Q: A tryptophan sits beside a glycine on one helix of the target, a RelA/SpoT family protein from Enterobacteriaceae. How does a minibinder fit against that surface? These are the sequences.

Target: SYDSVLFKKYSYIDTTFEVQFRTILSEGWHEVEHDLRYKCKEDWVEHNDLSRALNGIYASLETSDWGIMKLFEDLAYRNYKSSAWSAMLRNKLRLRMDDKLDEKIISIINEKELGKKFYRIDRDRLLSLMLDYNIDIPINLNNIIYLCNYFFIKSTELQDIAPALIMKKLTDADEKFNKNTILASK

Starting binder: GRRRRRRAFRQYQRNLARLKRLFEEFQREGELSPERLIELAEVVAAMLPYNQSIIENPGSTTLEELELVLEGEFVLADFFAAYIEARRAS

The predicted pose of the binder on its target:
Amino acid sequence: SYDSVLFKKYSYIDTTFEVQFRTILSEGWHEVEHDLRYKCKEDWVEHNDLSRALNGIYASLETSDWGIMKLFEDLAYRNYKSSAWSAMLRNKLRLRMDDKLDEKIISIINEKELGKKFYRIDRDRLLSLMLDYNIDIPINLNNIIYLCNYFFIKSTELQDIAPALIMKKLTDADEKFNKNTILASK
Amino acid sequence: GRRRRRRAFRQYQRNLARLKRLFEEFQREGELSPERLIELAEVVAAMLPYNQSIIENPGSTTLEELELVLEGEFVLADFFAAYIEARRAS
């Protein structure tokens, strides 16, 4: 099973914007391989080429998780260099949604040259922050921009266009976190 | 060389198309015949080394190659997720 603290905390929330390749590939292949052995028993035993092919699949799956992460990093860098901000964010956060940033957000990022700042945000730090602050906002690229802006970028232009409800949820979460931190320090 | 890379890219495209057709058949029929299961194993085995080669050599790959491999990974994940779900339902 997938053993990330981040996924355990968000298991009750739809996290469809993050793809979990390792578990799906391993479990899915196990089911296919089982059916191959059960339904193709005589072909399996007599075909050494098939057995070697299946062993190659197991070896590839054992290393696949690190390769997939590297793939997302390479794509994020290339989309950053071409100012493709929606694609860059999807790659950086390992999202598969076809979601696109609002044109107003794109204009601000370009005009205020914020692209590098968004590219340099650490994915693991962002996800840990979402857990620590118990962020409760709808997950889409626009809201991710407002979240990143609130905690990291601090552009007044992006703040000014953020929906009031989103800003309220972010400030409420921030206030609640700070109260809990003060209590724990006593 | 450059000719070998273009041949490998086109071969991956063909294997990805085969994978998609197997997935479409699986979605339609709810299962794969023994012949189609063997083809699935062969297609997956043919695709994975290319994926690894592209991923491990990022400085020498094109954007097109990276995007093709990502598409292949998504189709494979979708297919395997559907396979898991079908097994649980039966």
């Amino acid at each position: 099973s997938y053993d990330s603290v981040l996924f355990k905390k968000y298991s009750y929330i739809d996290t469809t914007f993050e793809v979990q390749f390792r578990t799906i590939l391993s479990e899915g292949w196990h089911e296919v391989e089982h059916d191959l052995r059960y339904k193709c028993k005589e072909d399996w035993v007599e075909h050494n080429d098939l057995s070697r092919a299946l062993n190659g699949i197991y070896a590839s799956l054992e290393t696949s998780d690190w390769g997939i992460m590297k793939l997302f990093e390479d794509l994020a860098y290339r989309n950053y260099k071409s100012s493709a901000w929606s694609a860059m964010l999807r790659n950086k956060l390992r999202l598969r949604m076809d979601d696109k940033l609002d044109e107003k957000i794109i204009s601000i990022i370009n005009e205020k040259e914020l692209g590098k700042k968004f590219y340099r945000i650490d994915r693991d730090r962002l996800l840990s922050l979402m857990l620590d602050y118990n962020i409760d906002i709808p997950i889409n690229l626009n809201n991710i921009i407002y979240l990143c802006n609130y905690f990291f970028i601090k552009s007044t232009e992006l703040q000014d266009i953020a929906p009031a409800l989103i800003m309220k949820k972010l400030t409420d979460a921030d206030e609640k976190f700070n109260k809990n931190t003060i209590l724990a320090s006593k | 060389g450059r000719r070998r890379r273009r041949r490998a890219f086109r071969q991956y495209q063909r294997n990805l198309a085969r994978l998609k057709r197997l997935f479409e058949e699986f979605q339609r029929e709810g299962e794969l015949s023994p012949e189609r299961l063997i083809e699935l194993a062969e297609v997956v085995a043919a695709m994975l080394p290319y994926n690894q080669s592209i991923i491990e050599n990022p400085g020498s790959t094109t954007l097109e190659e990276l995007e093709l491999v990502l598409e292949g990974e998504f189709v494979l994940a979708d297919f395997f997720a559907a396979y898991i779900e079908a097994r649980r339902a039966s």

A: All structures and outcomes here come from computation, with no affinity measured. The binder's third helix lays Phe80 over that pair, the target's Gly28 and Trp29, and also runs along target Phe21, Leu71 and Leu75. Its second helix meets target Val32, Leu36 and Ile57. Each mutant is built on the best design so far, called the reference, and compared with it.

Q: What does Leu70Phe do in the binder's third helix?

A: It is predicted to be damaging. Leucine touches target Leu71, Phe72 and Leu75, whereas phenylalanine keeps only Phe72. A rigid ring probably fits this hydrophobic patch less well than a branched chain.

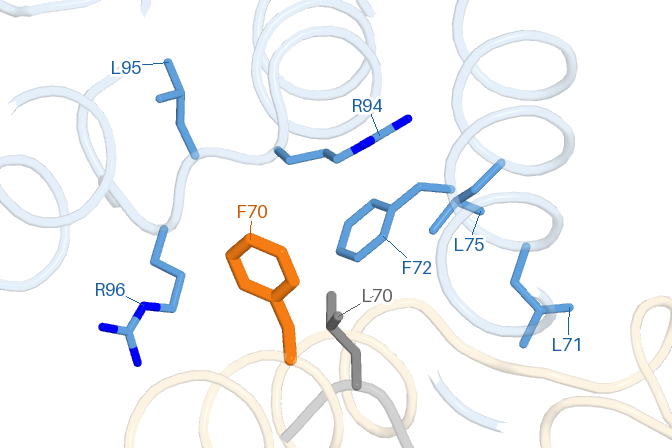
Leu70Phe near target Leu71, Phe72 and Leu75, with the old side chain gray, the new one orange and target residues blue. Here and below, any dashes link polar atoms that lie close in one sampled model; some don't hold up in repeat predictions, and the text doesn't count them.

Q: And Glu73Phe, one turn along?

A: Predicted affinity is higher, and this becomes the reference. Glutamate lies against target Phe21 and Ile68; phenylalanine keeps both and adds Leu25, though binder Ile55 loses target Leu71. Removing a charge from such oily surroundings is the likely benefit.

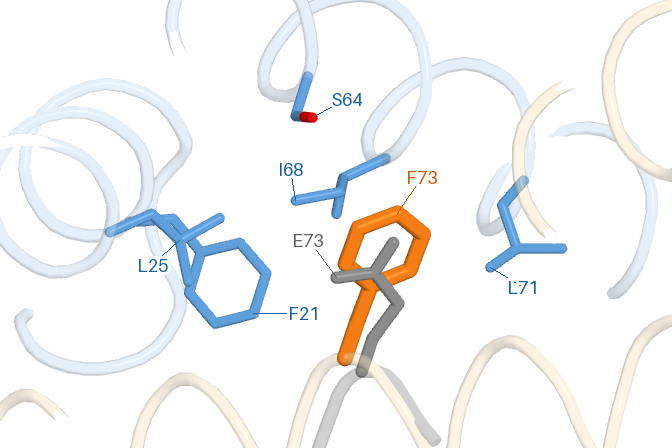
Glu73Phe with target Phe21, Leu25 and Ile68.

Q: How do Ile38Met and Leu40Arg fare together in the second helix?

A: The pair is far inferior by the score. Methionine retains target Leu50 and trades Asp43 for Leu36 and Cys40. Arginine only grazes target Val32, where leucine rests firmly. Putting a charge at that hydrophobic contact may be costly, but neither mutation is tested alone.

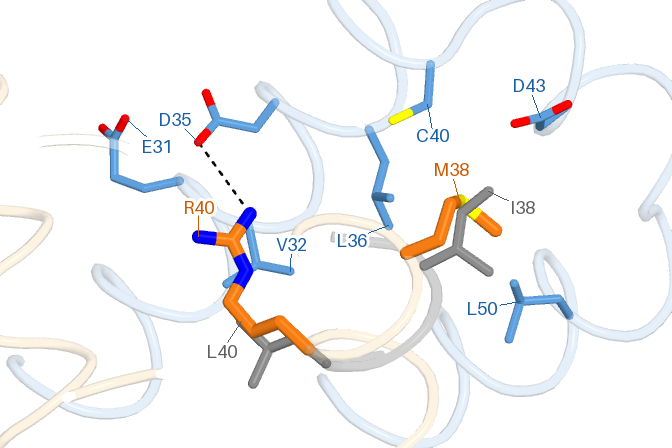
Ile38Met and Leu40Arg with target Val32, Leu36, Cys40 and Leu50.

Q: What about Ile84Leu, near the binder's end?

A: It is predicted to be tolerated, with no clear gain, so isoleucine stays. Both isomers lie against target Glu27 and Gly28, suggesting that the branch point matters little.

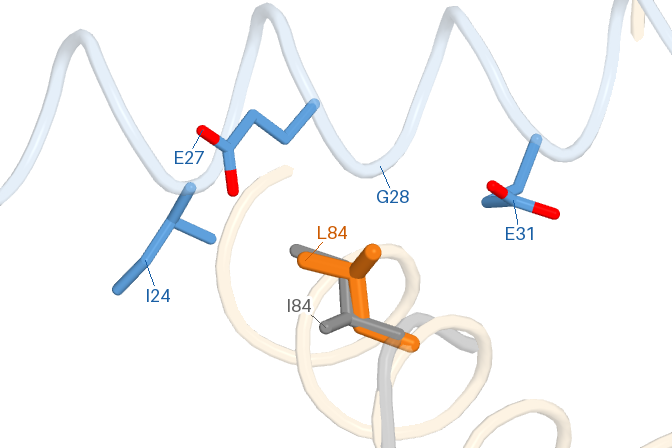
Ile84Leu with target Glu27 and Gly28.

Q: Suppose Phe74Leu is combined with Ala77Glu?

A: Predicted affinity is about the same, and neither is kept. Leucine loses the ring's contacts with target Phe21 and Phe72 and scarcely reaches Arg96. Glutamate keeps alanine's contact with target Phe21, adds Ile24 and forms a salt bridge to Arg96. The new charge pair may offset the lost packing.

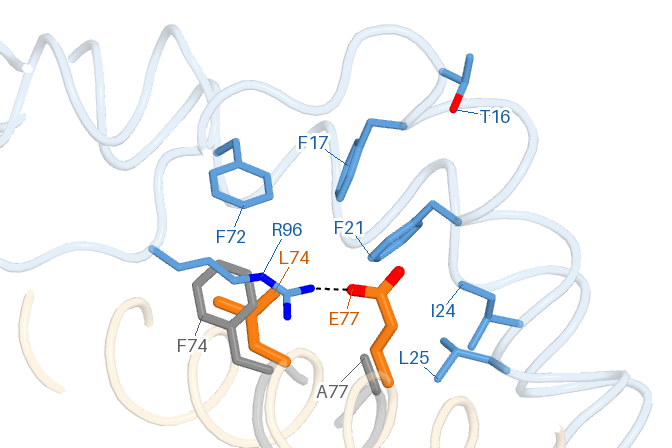
Phe74Leu and Ala77Glu with target Phe21, Ile24, Phe72 and Arg96.

Q: What comes of Leu76Lys?

A: This mutant is inferior by the score. Either side chain merely brushes target Leu25, so direct contacts explain little. Binder Val44 and Leu48 lose target Ile57 and Leu61 respectively, while binder Ile55 regains Leu71, hinting that lysine shifts how the helices sit.

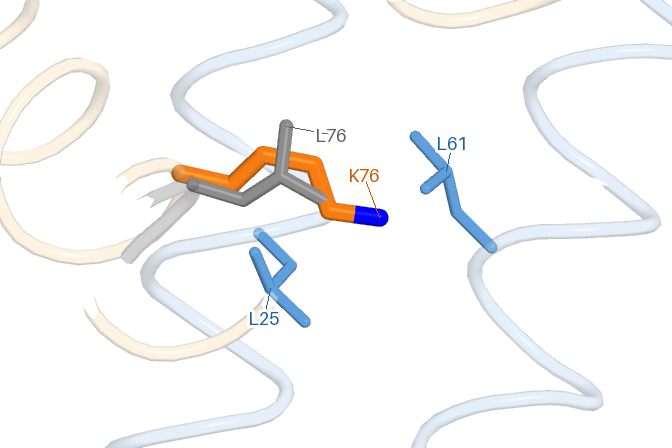
Leu76Lys with target Leu25 and Leu61.

Q: Does adding a hydroxyl, through Phe74Tyr, change anything?

A: It is predicted to be advantageous and joins Phe73 in the reference. Tyrosine still meets target Phe21 and Arg96 but loses Phe72. A polar tip might suit the arginine's neighborhood, although no new hydrogen bond appears and the contacts leave the gain unexplained.

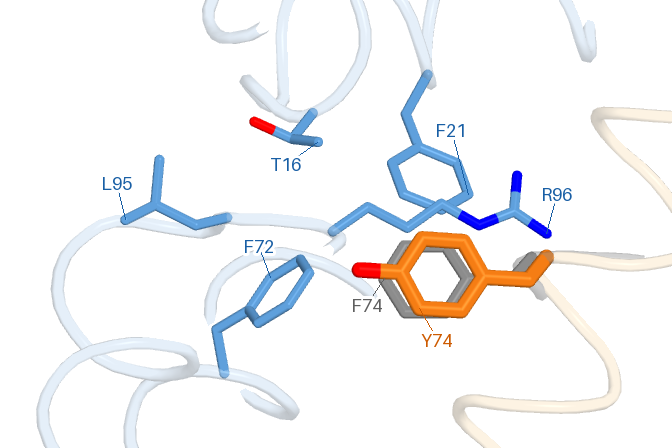
Phe74Tyr with target Phe21, Phe72 and Arg96.

Q: Back at position 73, what does Phe73Leu give?

A: The two are about level by the score, and phenylalanine remains. In this reference the ring touches target Phe21, Leu25, Ile68 and Leu71; leucine touches just Phe21. That supports the idea that replacing glutamate with something hydrophobic matters more than the ring's extra reach.

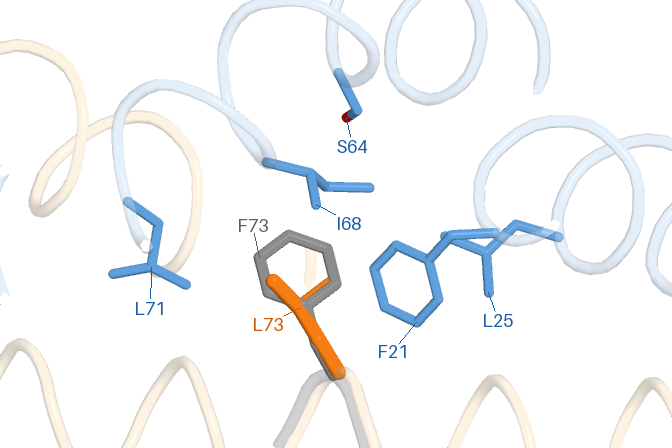
Phe73Leu with target Phe21, Leu25, Ile68 and Leu71.

Q: How does Arg87Gln compare?

A: It is predicted to be tolerated, without displacing the reference. Arginine forms salt bridges with target Glu31 and Asp35. Glutamine still lies against Glu31 and hydrogen bonds to Asp35, so a neutral donor seems sufficient.

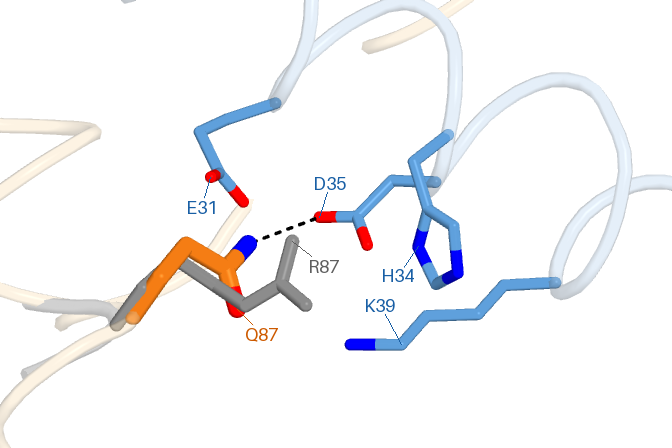
Arg87Gln with target Glu31 and Asp35.

Q: And Ile84Leu again, now alongside Tyr74?

A: Predicted affinity is again essentially unchanged. Leucine reproduces isoleucine's contacts with target Glu27 and Gly28, and is not carried forward.

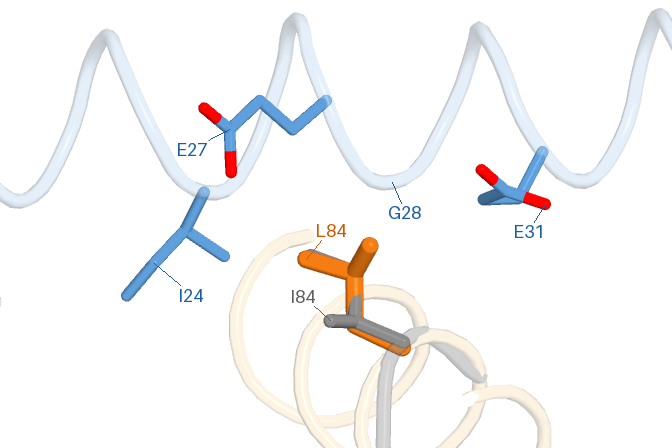
Ile84Leu with target Ile24, Glu27, Gly28 and Glu31.

Q: What happens with Glu67Met plus Phe80Ile?

A: Predicted affinity is much lower. Methionine settles against target Leu75, which glutamate hardly reaches. Phenylalanine spans target Ile24, Leu25, Gly28 and Trp29, and isoleucine drops Leu25. Elsewhere some contacts form and others break, including binder Tyr74 with target Arg96. Losing the ring is a plausible cause, but this mutant cannot separate the mutations.

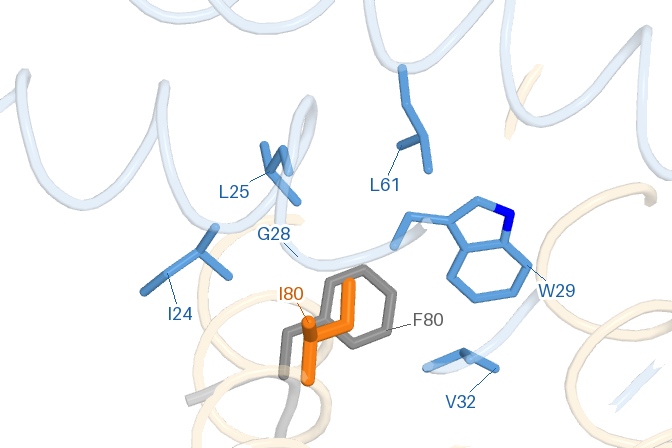
Phe80Ile with target Ile24, Leu25, Gly28 and Trp29.

Q: What about Phe80Val on its own?

A: It is predicted to be severely damaging. Valine retains target Ile24, Leu25 and Gly28 but falls short of Trp29. Glycine has no side chain and so leaves a hollow on the helix, which a broad ring probably fills better than a short, branched group.

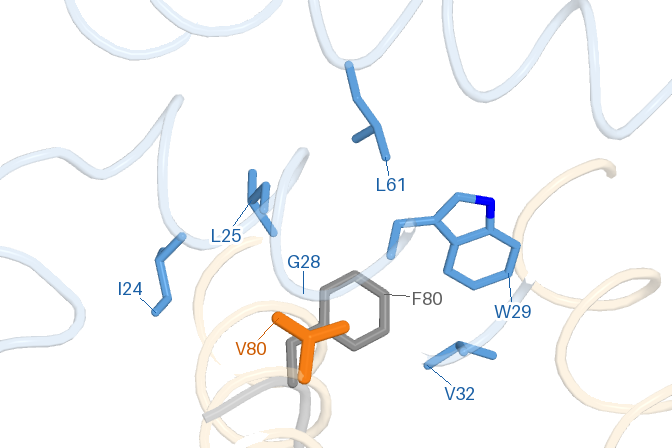
Phe80Val with target Leu25, Gly28 and Trp29.

Q: How does Leu48Met do together with Tyr74Phe?

A: The combination is inferior by the score. Leucine meets target Ile57, Ser60 and Leu61, while methionine keeps only Ser60. Phe74 retains target Phe21 and Arg96 and recovers Phe72, yet it undoes an earlier predicted gain. The lost hydrophobic packing at 48 may contribute, but its share is unknown.

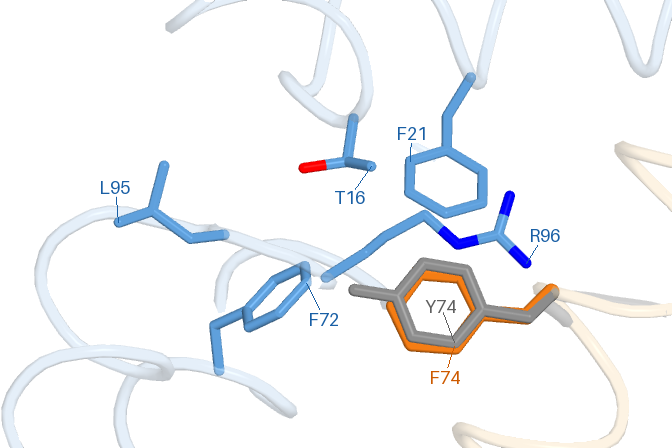
Tyr74Phe with target Phe21, Phe72 and Arg96.

Q: And trimming a side chain with Glu67Ala?

A: Predicted affinity is lower. Both residues are barely within reach of target Leu75, and binder Phe73 and Tyr74 even gain target Ser64 and Phe72 respectively. The contacts do not account for this loss.

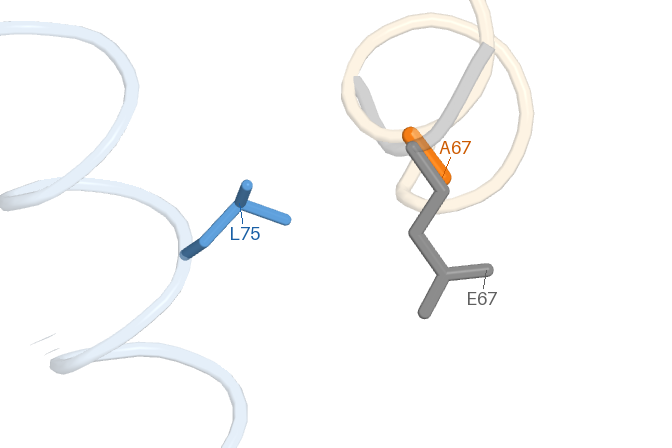
Glu67Ala with target Leu75.

Q: What is the result of Phe80Thr with Arg87His?

A: They are predicted to be damaging. Threonine holds target Ile24 and Leu25 but gives up Gly28 and Trp29. Histidine, like glutamine earlier, stays against target Glu31 and replaces the salt bridges with a hydrogen bond to Asp35. The missing ring is therefore the likelier cause, though the contacts do not show why the drop is smaller than with valine.

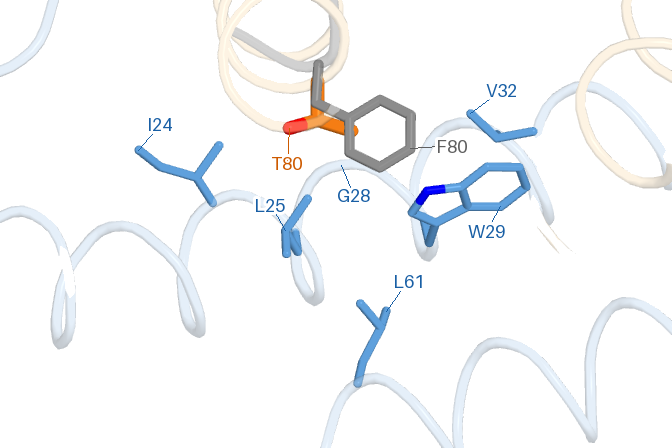
Phe80Thr with target Ile24, Leu25, Gly28 and Trp29.

Q: What do Leu63Ile and Phe73Trp do together?

A: This mutant is superior by the score and becomes the reference. Isoleucine rests on target Arg78, which leucine only skims, although binder Thr61 loses a hydrogen bond to that arginine. Tryptophan keeps target Phe21, Leu25 and Ile68, and exchanges Leu71 for Leu61 and Ser64. The larger ring may fill the pocket more completely, but either mutation could supply the gain.

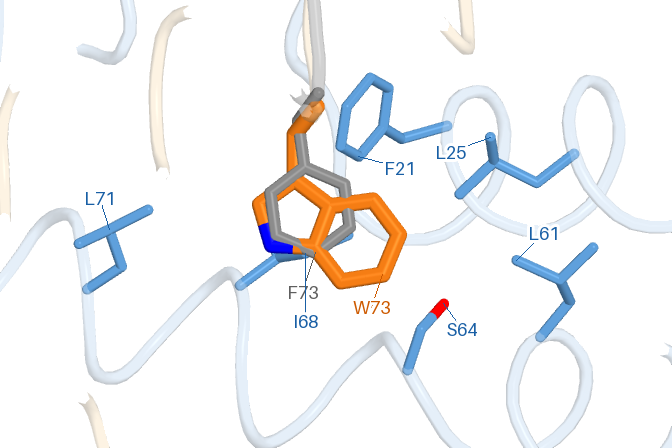
Phe73Trp with target Phe21, Leu25, Leu61, Ser64 and Ile68.

Q: Which design is best overall?

A: That last one, carrying Leu63Ile, Glu73Trp and Phe74Tyr relative to the start. Its predicted affinity is far higher than the starting binder's, and its interface is modelled with confidence.

Final binder: GRRRRRRAFRQYQRNLARLKRLFEEFQREGELSPERLIELAEVVAAMLPYNQSIIENPGSTTIEELELVLEGWYVLADFFAAYIEARRAS

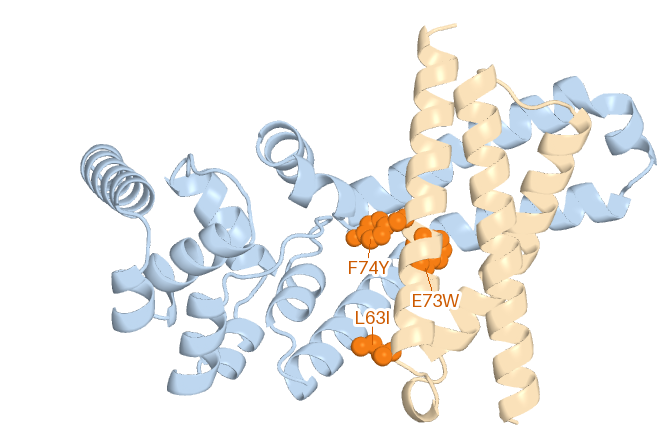
The final complex, with the target pale blue, the binder pale orange and side chains that differ from the start as orange spheres.

Q: So what does this target want from a binder?

A: The predictions favor a hydrophobic face along the binder's third helix: phenylalanine at 80 over target Gly28 and Trp29, leucine at 70 against target Leu71, Phe72 and Leu75, and a nonpolar residue at 73 beside target Phe21. The best version pairs Trp73 with Ile63. At 74, near target Arg96, tyrosine is preferred to phenylalanine.

They also favor retaining Ile38, Leu40 and Leu48 on the second helix, though that evidence comes only from paired mutations. There is more freedom at 84, which takes isoleucine or leucine, and at 87, where arginine or glutamine can engage target Asp35.

The choices to avoid, on these predictions, are a small, branched residue at 80, glutamate at 73 and phenylalanine at 70. Lysine at 76 and alanine at 67 are disfavored too, even though those positions hardly touch the target.